# A minibinder against a mixed strand and helix surface

A surface that mixes hydrophobic side chains with hydroxyls, charges and exposed backbone poses a double problem: a binder must cover the nonpolar area closely while compensating the polar groups it takes out of water. The target here, a putative 3-hydroxylacyl-(acyl carrier protein) dehydratase from Treponema, presented such a surface, formed by strands and their neighbouring loops and helices.

Target sequence: MTDKVKIIPQFLDHDDLELMLPHRGKMFLLSRSTAHDTDNHTLTAETDITPDCIFYEADADGVPSWAGFEFLAQGISALTGITNTEKGRTPLPGFILSVMEFKADVDYFKNGTTVQMKVREDFRDEENHVYRYICELFTEVDAAEPKVTAKISVMETEDAEALFGNA

Starting sequence of the 81-residue helical minibinder: SKEEELKEELIKNLRKFMKKENIPEEISKEFLKFAEKYLKSPEILKDFKNFFEEDDSEEETEIKAKARKFVILFNFLMSQQ

Here is the predicted structure of the unmutated complex.
């Protein structure tokens, strides 16, 4: 059963996404989301690599691939933000518990390319409010193979505040 | 208990890592408060312990150090929202 009170378009541009996430200004790295499934907990999003990215390195003319952790974290936050918006909830902060199995097959994402990310919930523990995502980054849209992969565990904030008290 | 021993080990490893990486004291204090509150769940404790456990491999240690710094900074920023 769904308790959705809003219809959220599959395509959300930069400004739409920023309204649903806590990141702002230069810290907000997503360019758009192109697909989501809040019932099965998946999201596809994209980041255009430009010199304006806070991780941009002029010598390499690109963004180092280890910054992909931040892209993926924001992808998970976007899925959470879309889910909360659908349910009429305000955006709440989420917390990253761990990043496991981070692997990168490229050193840099080149300036002028679009990096696509896909995040998919792999495991959920509702009692402990822990959710784990299988995460992939692709160096071009709809590429066959990812260049960065990771498993990221997160904690959902609404129930975490009840369990952990004020921080 | 076994859980209390894991919590103590985790906190020691966090303090050591944050000092080694020169994490500002204000951020370190807030992250330790956050970590202490996580200690109510065996699954969360296990994930955190494994993620912050030091590793003999230099290659894995470098990648994990970057990931650990981003986790600390990300959660600190989220706690200020």
């Amino acid at each position: 059963m769904t308790d959705k009170v809003k219809i959220i378009p599959q395509f959300l541009d930069h400004d739409d996404l920023e309204l649903m996430l806590p990141h702002r200004g230069k810290m907000f790295l997503l360019s758009r989301s192109t697909a989501h499934d809040t019932d099965n907990h998946t999201l596809t999003a994209e980041t255009d690599i430009t010199p304006d990215c806070i991780f941009y390195e002029a010598d390499a003319d690109g963004v180092p691939s280890w910054a992909g952790f931040e892209f993926l974290a924001q992808g998970i936050s976007a899925l959470t933000g879309i889910t909360n918006t659908e349910k009429g909830r305000t955006p709440l902060p989420g917390f990253i518990l761990s990043v496991m199995e981070f692997k990168a097959d490229v050193d840099y994402f080149k300036n002028g390319t679009t990096v696509q990310m896909k995040v998919r919930e792999d495991f959920r523990d509702e009692e402990n409010h822990v959710y784990r995502y299988i995460c992939e980054l692709f160096t071009e849209v709809d590429a066959a193979e990812p260049k960065v992969t990771a498993k990221i565990s997160v904690m959902e904030t609404e129930d975490a505040e009840a369990l952990f008290g004020n921080a | 208990s076994k859980e209390e021993e894991l919590k103590e080990e985790l906190i020691k490893n966090l303090r050591k890592f944050m000092k080694k990486e020169n994490i500002p004291e204000e951020i370190s204090k807030e992250f330790l408060k956050f970590a202490e509150k996580y200690l109510k769940s065996p699954e969360i404790l296990k994930d955190f312990k494994n993620f912050f456990e030091e590793d003999d491999s230099e290659e894995e240690t470098e990648i994990k150090a970057k990931a650990r710094k981003f986790v600390i900074l990300f959660n600190f920023l989220m706690s200020q929202q």

All structures and outcomes came from computational prediction, and none from an assay. Each design was built on and compared with the best sequence then available, called the template.

## Helices 3 and 4 on the hydrophobic face

If Phe48Met and Ser79Met were made together, the binder was predicted to bind far better. In helix 3, Met48 kept the phenylalanine's contact with target Leu97. In helix 4, Ser79 had only grazed target Phe95, whereas the longer, nonpolar Met79 reached target Phe164. Either flexible side chain may have improved the fit, and both entered the template.

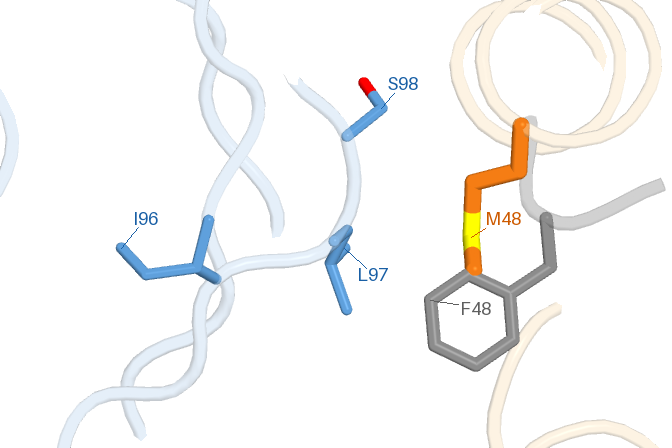
Phe48Met beside target Ile96, Leu97 and Ser98, with the old side chain gray, the new one orange and target residues blue. The close-ups each come from a single predicted structure, whose polar contacts are dashed; only those that persist from model to model count as bonds in the text.

When binding was modelled for Phe51Tyr with Phe70Tyr, the design bound far less strongly than the template. Tyr51 retained the contacts with target Ser98, Val99 and Met100, while Tyr70 kept target Phe69 but exchanged target Glu70 and Ile96 for Phe55. Neither hydroxyl found a hydrogen-bond partner on the target, suggesting an uncompensated cost of burial.

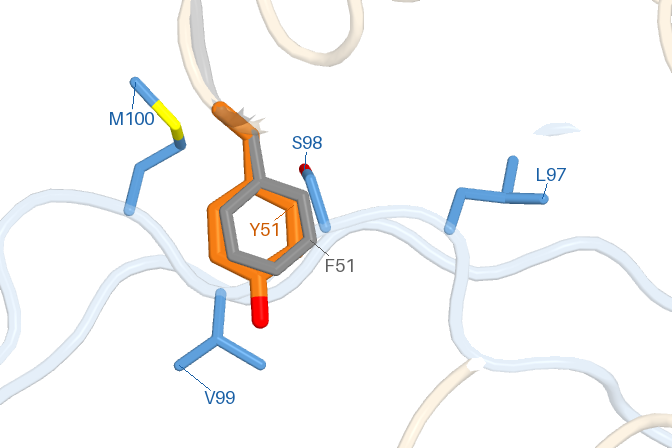
Phe51Tyr beside target Leu97, Ser98, Val99 and Met100.

Once Ala67Ile was introduced, the binder became far tighter in the prediction. Alanine in helix 4 had touched only target Phe69; isoleucine also reached target Val99 and Phe102, apparently filling hydrophobic space that a methyl group left empty. The replacement was carried forward.

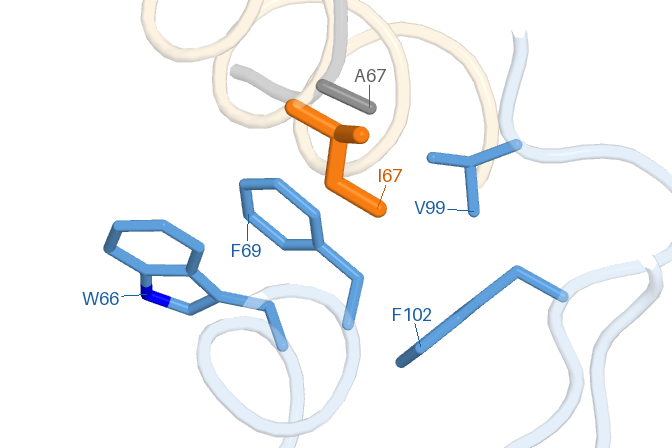
Ala67Ile among target Trp66, Phe69, Val99 and Phe102.

Relative to this template, Ile67Thr greatly weakened the predicted association. Threonine still met target Phe69 and Val99 but lost Phe102. It shares isoleucine's branching, so its smaller size and polar hydroxyl were the likely faults.

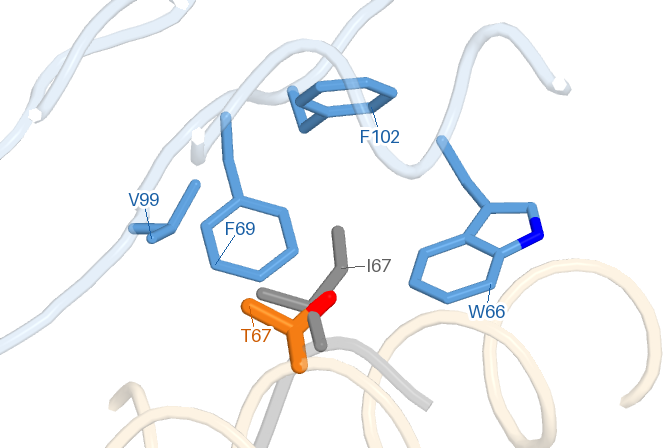
Ile67Thr among target Trp66, Phe69, Val99 and Phe102.

## The polar contacts and the periphery

If Asp47Glu and Met48Phe were made, the binder was expected to bind far worse. Asp47 in helix 3 had formed a salt bridge with target Arg132 and a hydrogen bond with target Ser153, and Met48 had rested on target Leu97. The binder shifted, leaving neither new residue in steady contact. The blame could not be assigned to either alone.

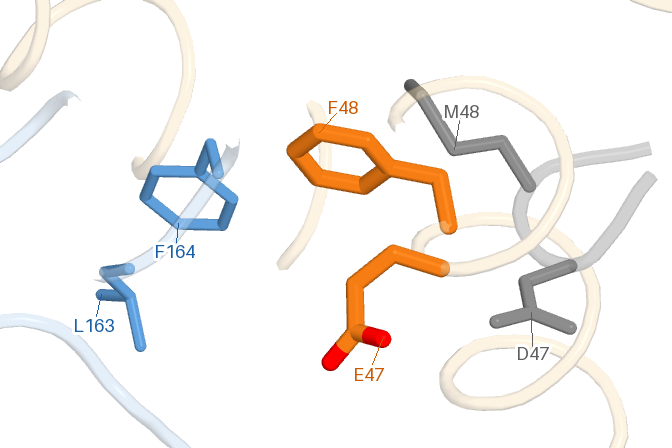
Asp47Glu and Met48Phe with target Leu163 and Phe164, the old binder superimposed on the new pose.

Binding computed for Asp47Gln with Asn75Ser was far weaker than the template's. In a shifted pose, neutral Gln47 made none of the aspartate's polar contacts. Ser75 in helix 4 still touched target Phe95 but lost asparagine's hydrogen bond to the backbone of target Ile96, perhaps for lack of reach.

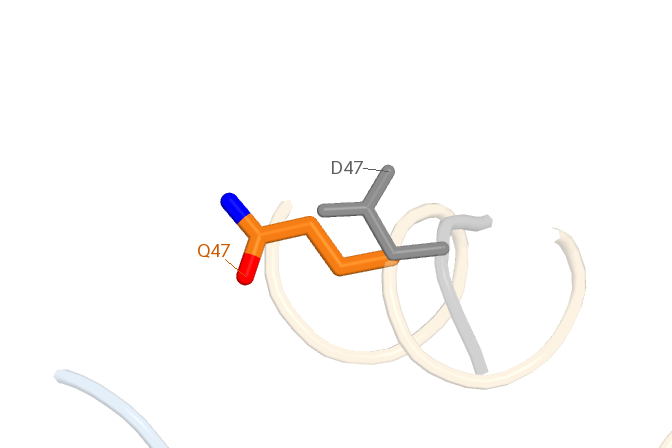
Asp47Gln, with the old binder superimposed on the new pose and no target residue near enough to draw.

Once Phe76Tyr was introduced, predicted binding became neither appreciably tighter nor weaker, and the template was retained. Neither ring at this helix 4 position engaged the target steadily, which probably explained the tolerance of a hydroxyl.

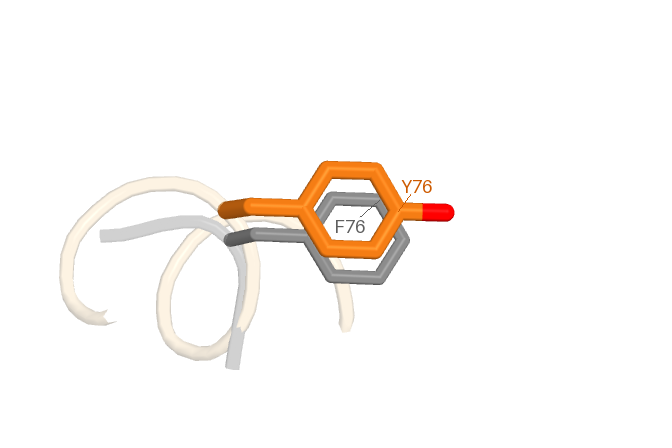
Phe76Tyr, with no target residue near enough to draw.

Relative to the template, Ser41Gln with Met79Phe greatly weakened the modelled association. Loop residue Ser41 had been hydrogen-bonded to target Asp125, and Met79 had lain against target Phe164. Both replacements added bulk, but the binder could not be placed reliably, so no new contacts could explain the loss.

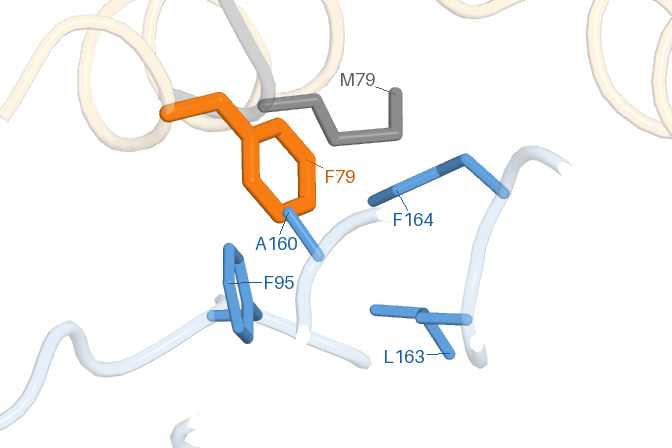
Met79Phe with target Phe95, Ala160, Leu163 and Phe164.

## Aliphatic side chains along the target strand

If Val71Leu was made, the binder was predicted to bind about equally well. Valine in helix 4 had touched target Ile96, and leucine extended to target Leu97 too. There seemed to be room for the extra carbon but little reward, and Val71 stayed.

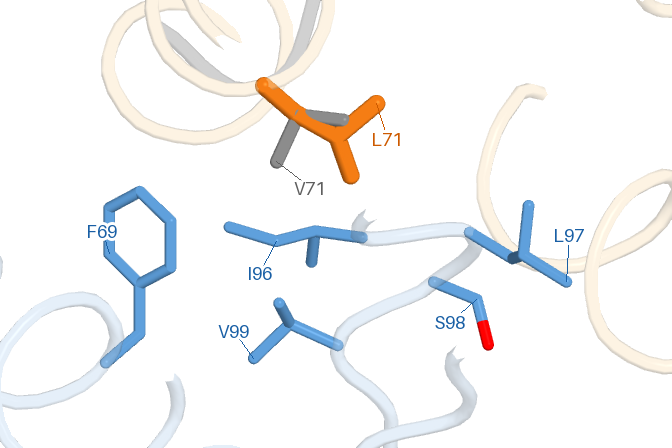
Val71Leu beside target Phe69 and Ile96 to Val99.

Assessed for binding, the Met48Val design was computed to be far weaker than the template. Valine lost the contact with target Leu97, the binder moved, and the salt bridge from its Asp47 to target Arg132 broke. A short, β-branched residue probably could not span the gap, and may also have suited helix 3 less well.

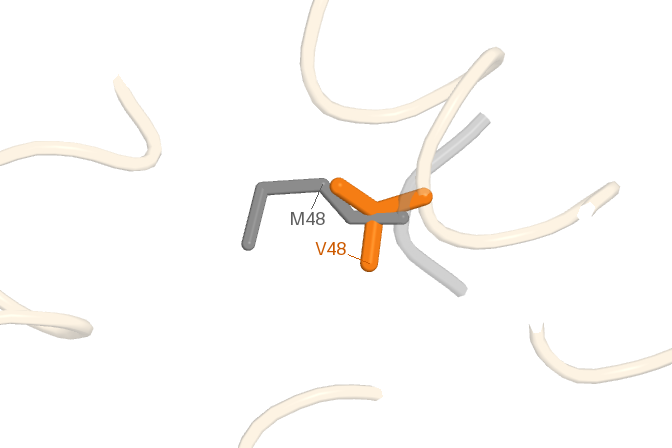
Met48Val, with the old binder overlaid on the new pose and no target residue within drawing range.

Once Ile67Leu was introduced, the binder became weaker in the model. Leucine touched target Phe69, Val99 and Phe102 just as isoleucine had, so the contacts did not explain the difference. Because the side chains are isomers, a preference for shape was the plausible inference.

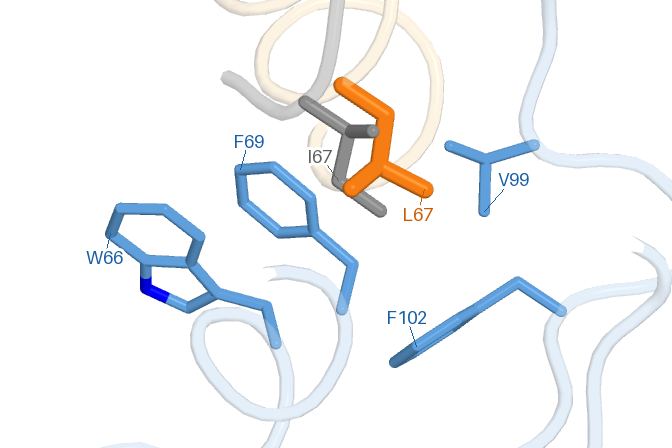
Ile67Leu among target Trp66, Phe69, Val99 and Phe102.

## The flank from helix 2 to helix 3 and the aromatic contacts

Relative to the template, Tyr38Asn with Asp47Glu strengthened the predicted association. Tyr38 in helix 2 had touched target Leu163 and hydrogen-bonded to the backbone of target Ala162; Asn38 bonded to the Leu163 backbone instead and also met target Met155. Glu47 gave up the salt bridge to target Arg132, but hydrogen-bonded to target Ser98 as well as Ser153 and lay against Met100. Both replacements were carried forward. Glutamate had earlier fared badly alongside Met48Phe, so its value appeared to depend on the accompanying residues.

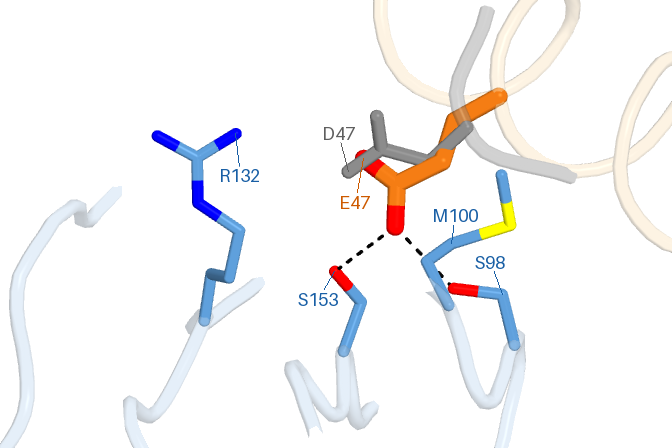
Asp47Glu among target Ser98, Met100, Arg132 and Ser153.

If Ser41Asn and Phe74Tyr were made, the binder was expected to bind worse. Position 41 traded contact with target Asn128 for a hydrogen bond to target Asp125. Phe74 in helix 4 had nestled among target Met27, Phe55, Phe69 and Glu70, whereas Tyr74 bonded to target His23 and touched Ile96. The new hydrogen bonds apparently did not repay the lost packing.

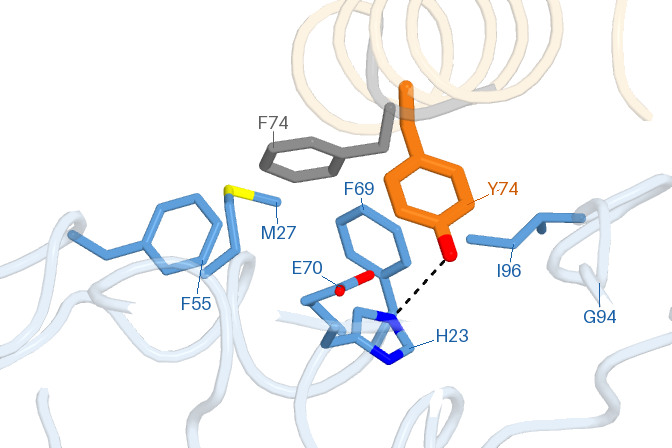
Phe74Tyr with target His23, Met27, Phe55, Phe69, Glu70 and Ile96.

When binding was modelled for Glu43Leu with Glu47Asp, the design bound less strongly than the template. In helix 3, Leu43 reached target Phe123 where glutamate had lacked a steady partner. Asp47 recovered the salt bridge to target Arg132 but relinquished target Ser98, Ser153 and Met100, suggesting that glutamate's reach was worth more here than the ion pair.

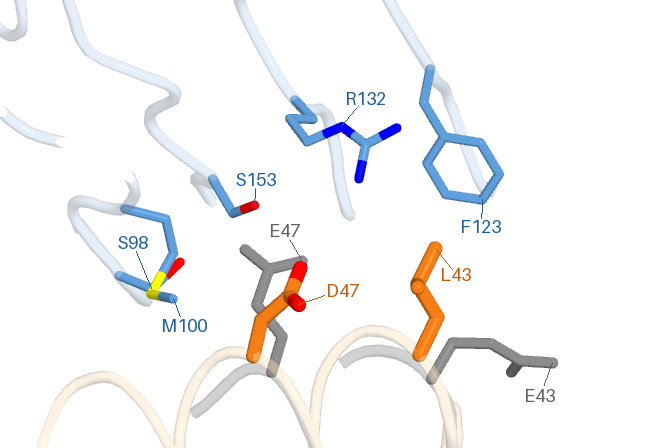
Glu47Asp and Glu43Leu with target Ser98, Met100, Phe123, Arg132 and Ser153.

Once Phe51Ile and Met78Ala were introduced, predicted binding became far weaker. Ile51 kept target Ser98 but lost Val99 and Met100, while Ala78 in helix 4 kept target Phe95 but lost Pro22 and Pro93. Both smaller residues covered less nonpolar surface, and either could have driven the decline.

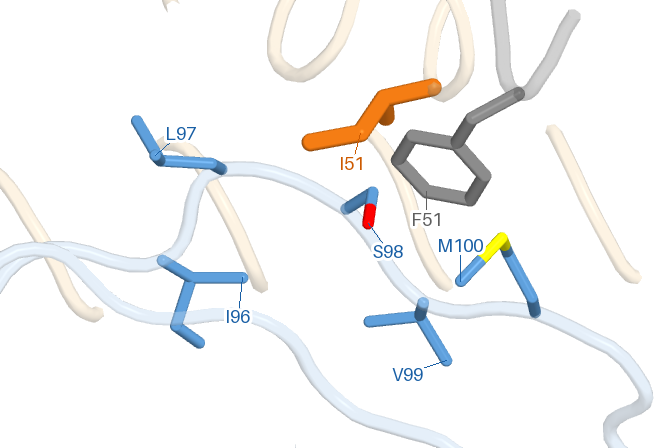
Phe51Ile beside target Ile96 to Met100.

Relative to the template, Leu39Met with Phe51Tyr weakened the computed association. Loop residue Met39 added target Met155 to leucine's contact with target Leu97, and Tyr51 kept the phenylalanine's partners, although binder Phe34 and Ile44 withdrew from target Leu97. The hydroxyl at position 51 was again a suspect, though not tested alone.

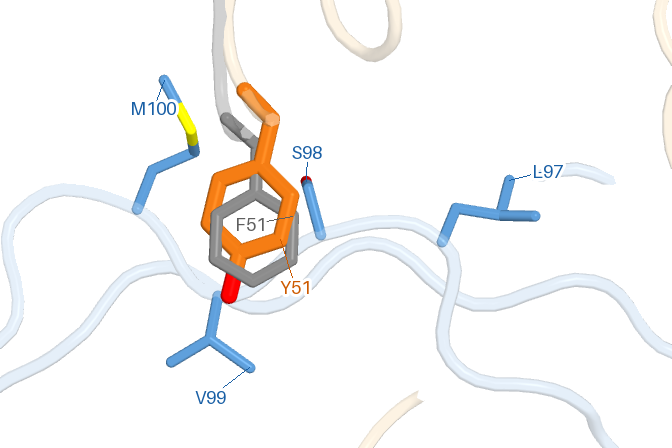
Phe51Tyr beside target Leu97 to Met100.

If Glu30Phe and Phe34Leu were made, the binder was predicted to bind far worse. In helix 2, Glu30 had only brushed target Phe164, but Phe34 had spanned target Phe95, Leu97 and Met155. The binder adopted a different pose in which neither new residue held a steady contact, so a ring at position 30 did not appear to substitute for the one removed.

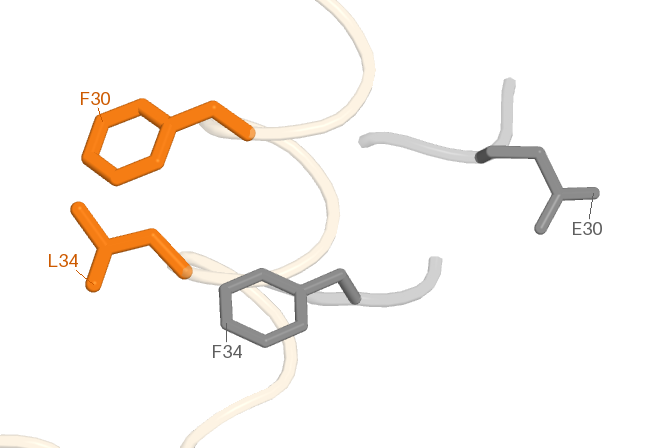
Phe34Leu and Glu30Phe, with the old binder overlaid on the new pose and no target residue near enough to draw.

Binding computed for Ile44Gln with Phe74Val was about as strong as the template's, and the template was retained. Gln44 in helix 3 lost target Leu97, kept Val130 and gained a hydrogen bond to the backbone of target Asn128. Val74 kept target Phe69 and Glu70 but lost Met27 and Phe55. Either the ring was dispensable or the new bond offset its removal.

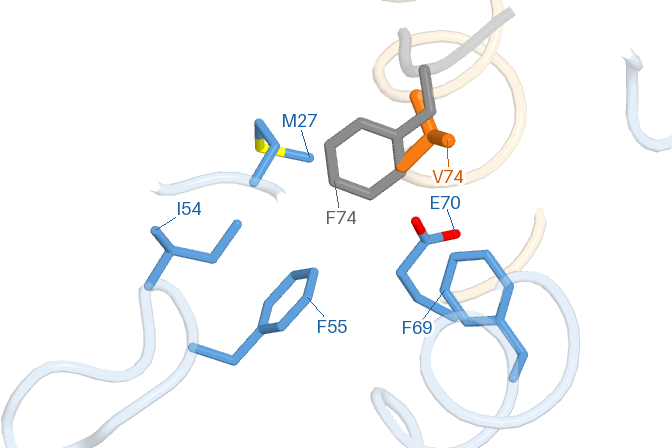
Phe74Val with target Met27, Ile54, Phe55, Phe69 and Glu70.

## The interface as a whole

The best design combined Tyr38Asn, Asp47Glu, Phe48Met, Ala67Ile and Ser79Met. It was predicted to bind far better than the starting design, with a confidently modelled interface.

Final sequence: SKEEELKEELIKNLRKFMKKENIPEEISKEFLKFAEKNLKSPEILKEMKNFFEEDDSEEETEIKAKIRKFVILFNFLMMQQ

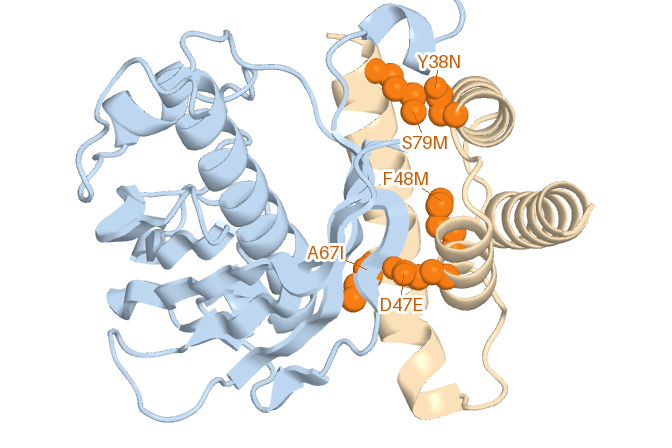
The final complex, with the target pale blue, the binder pale orange and side chains that differ from the start as orange spheres.

The predictions favored close hydrophobic coverage of the target strand from Phe95 to Met100 and the aromatic residues around it. Single replacements gave the clearest evidence: binder position 67 preferred isoleucine to alanine, threonine or leucine, and position 48 preferred the reach of methionine to valine. Paired replacements supported, less directly, binder Phe34, Phe51, Met78 and Met79.

The favored polar residues had defined partners: binder Glu47 with target Ser98 and Ser153, and binder Asn38 and Asn75 with the target backbone. Binder positions 71 and 76 tolerated conservative changes, and position 74 accepted valine alongside Gln44. The predictions argued against shortening the side chains at binder positions 34, 48, 51, 67 and 78 and, on paired evidence only, against tyrosine at 51, 70 or 74 and added bulk at 41 and 79.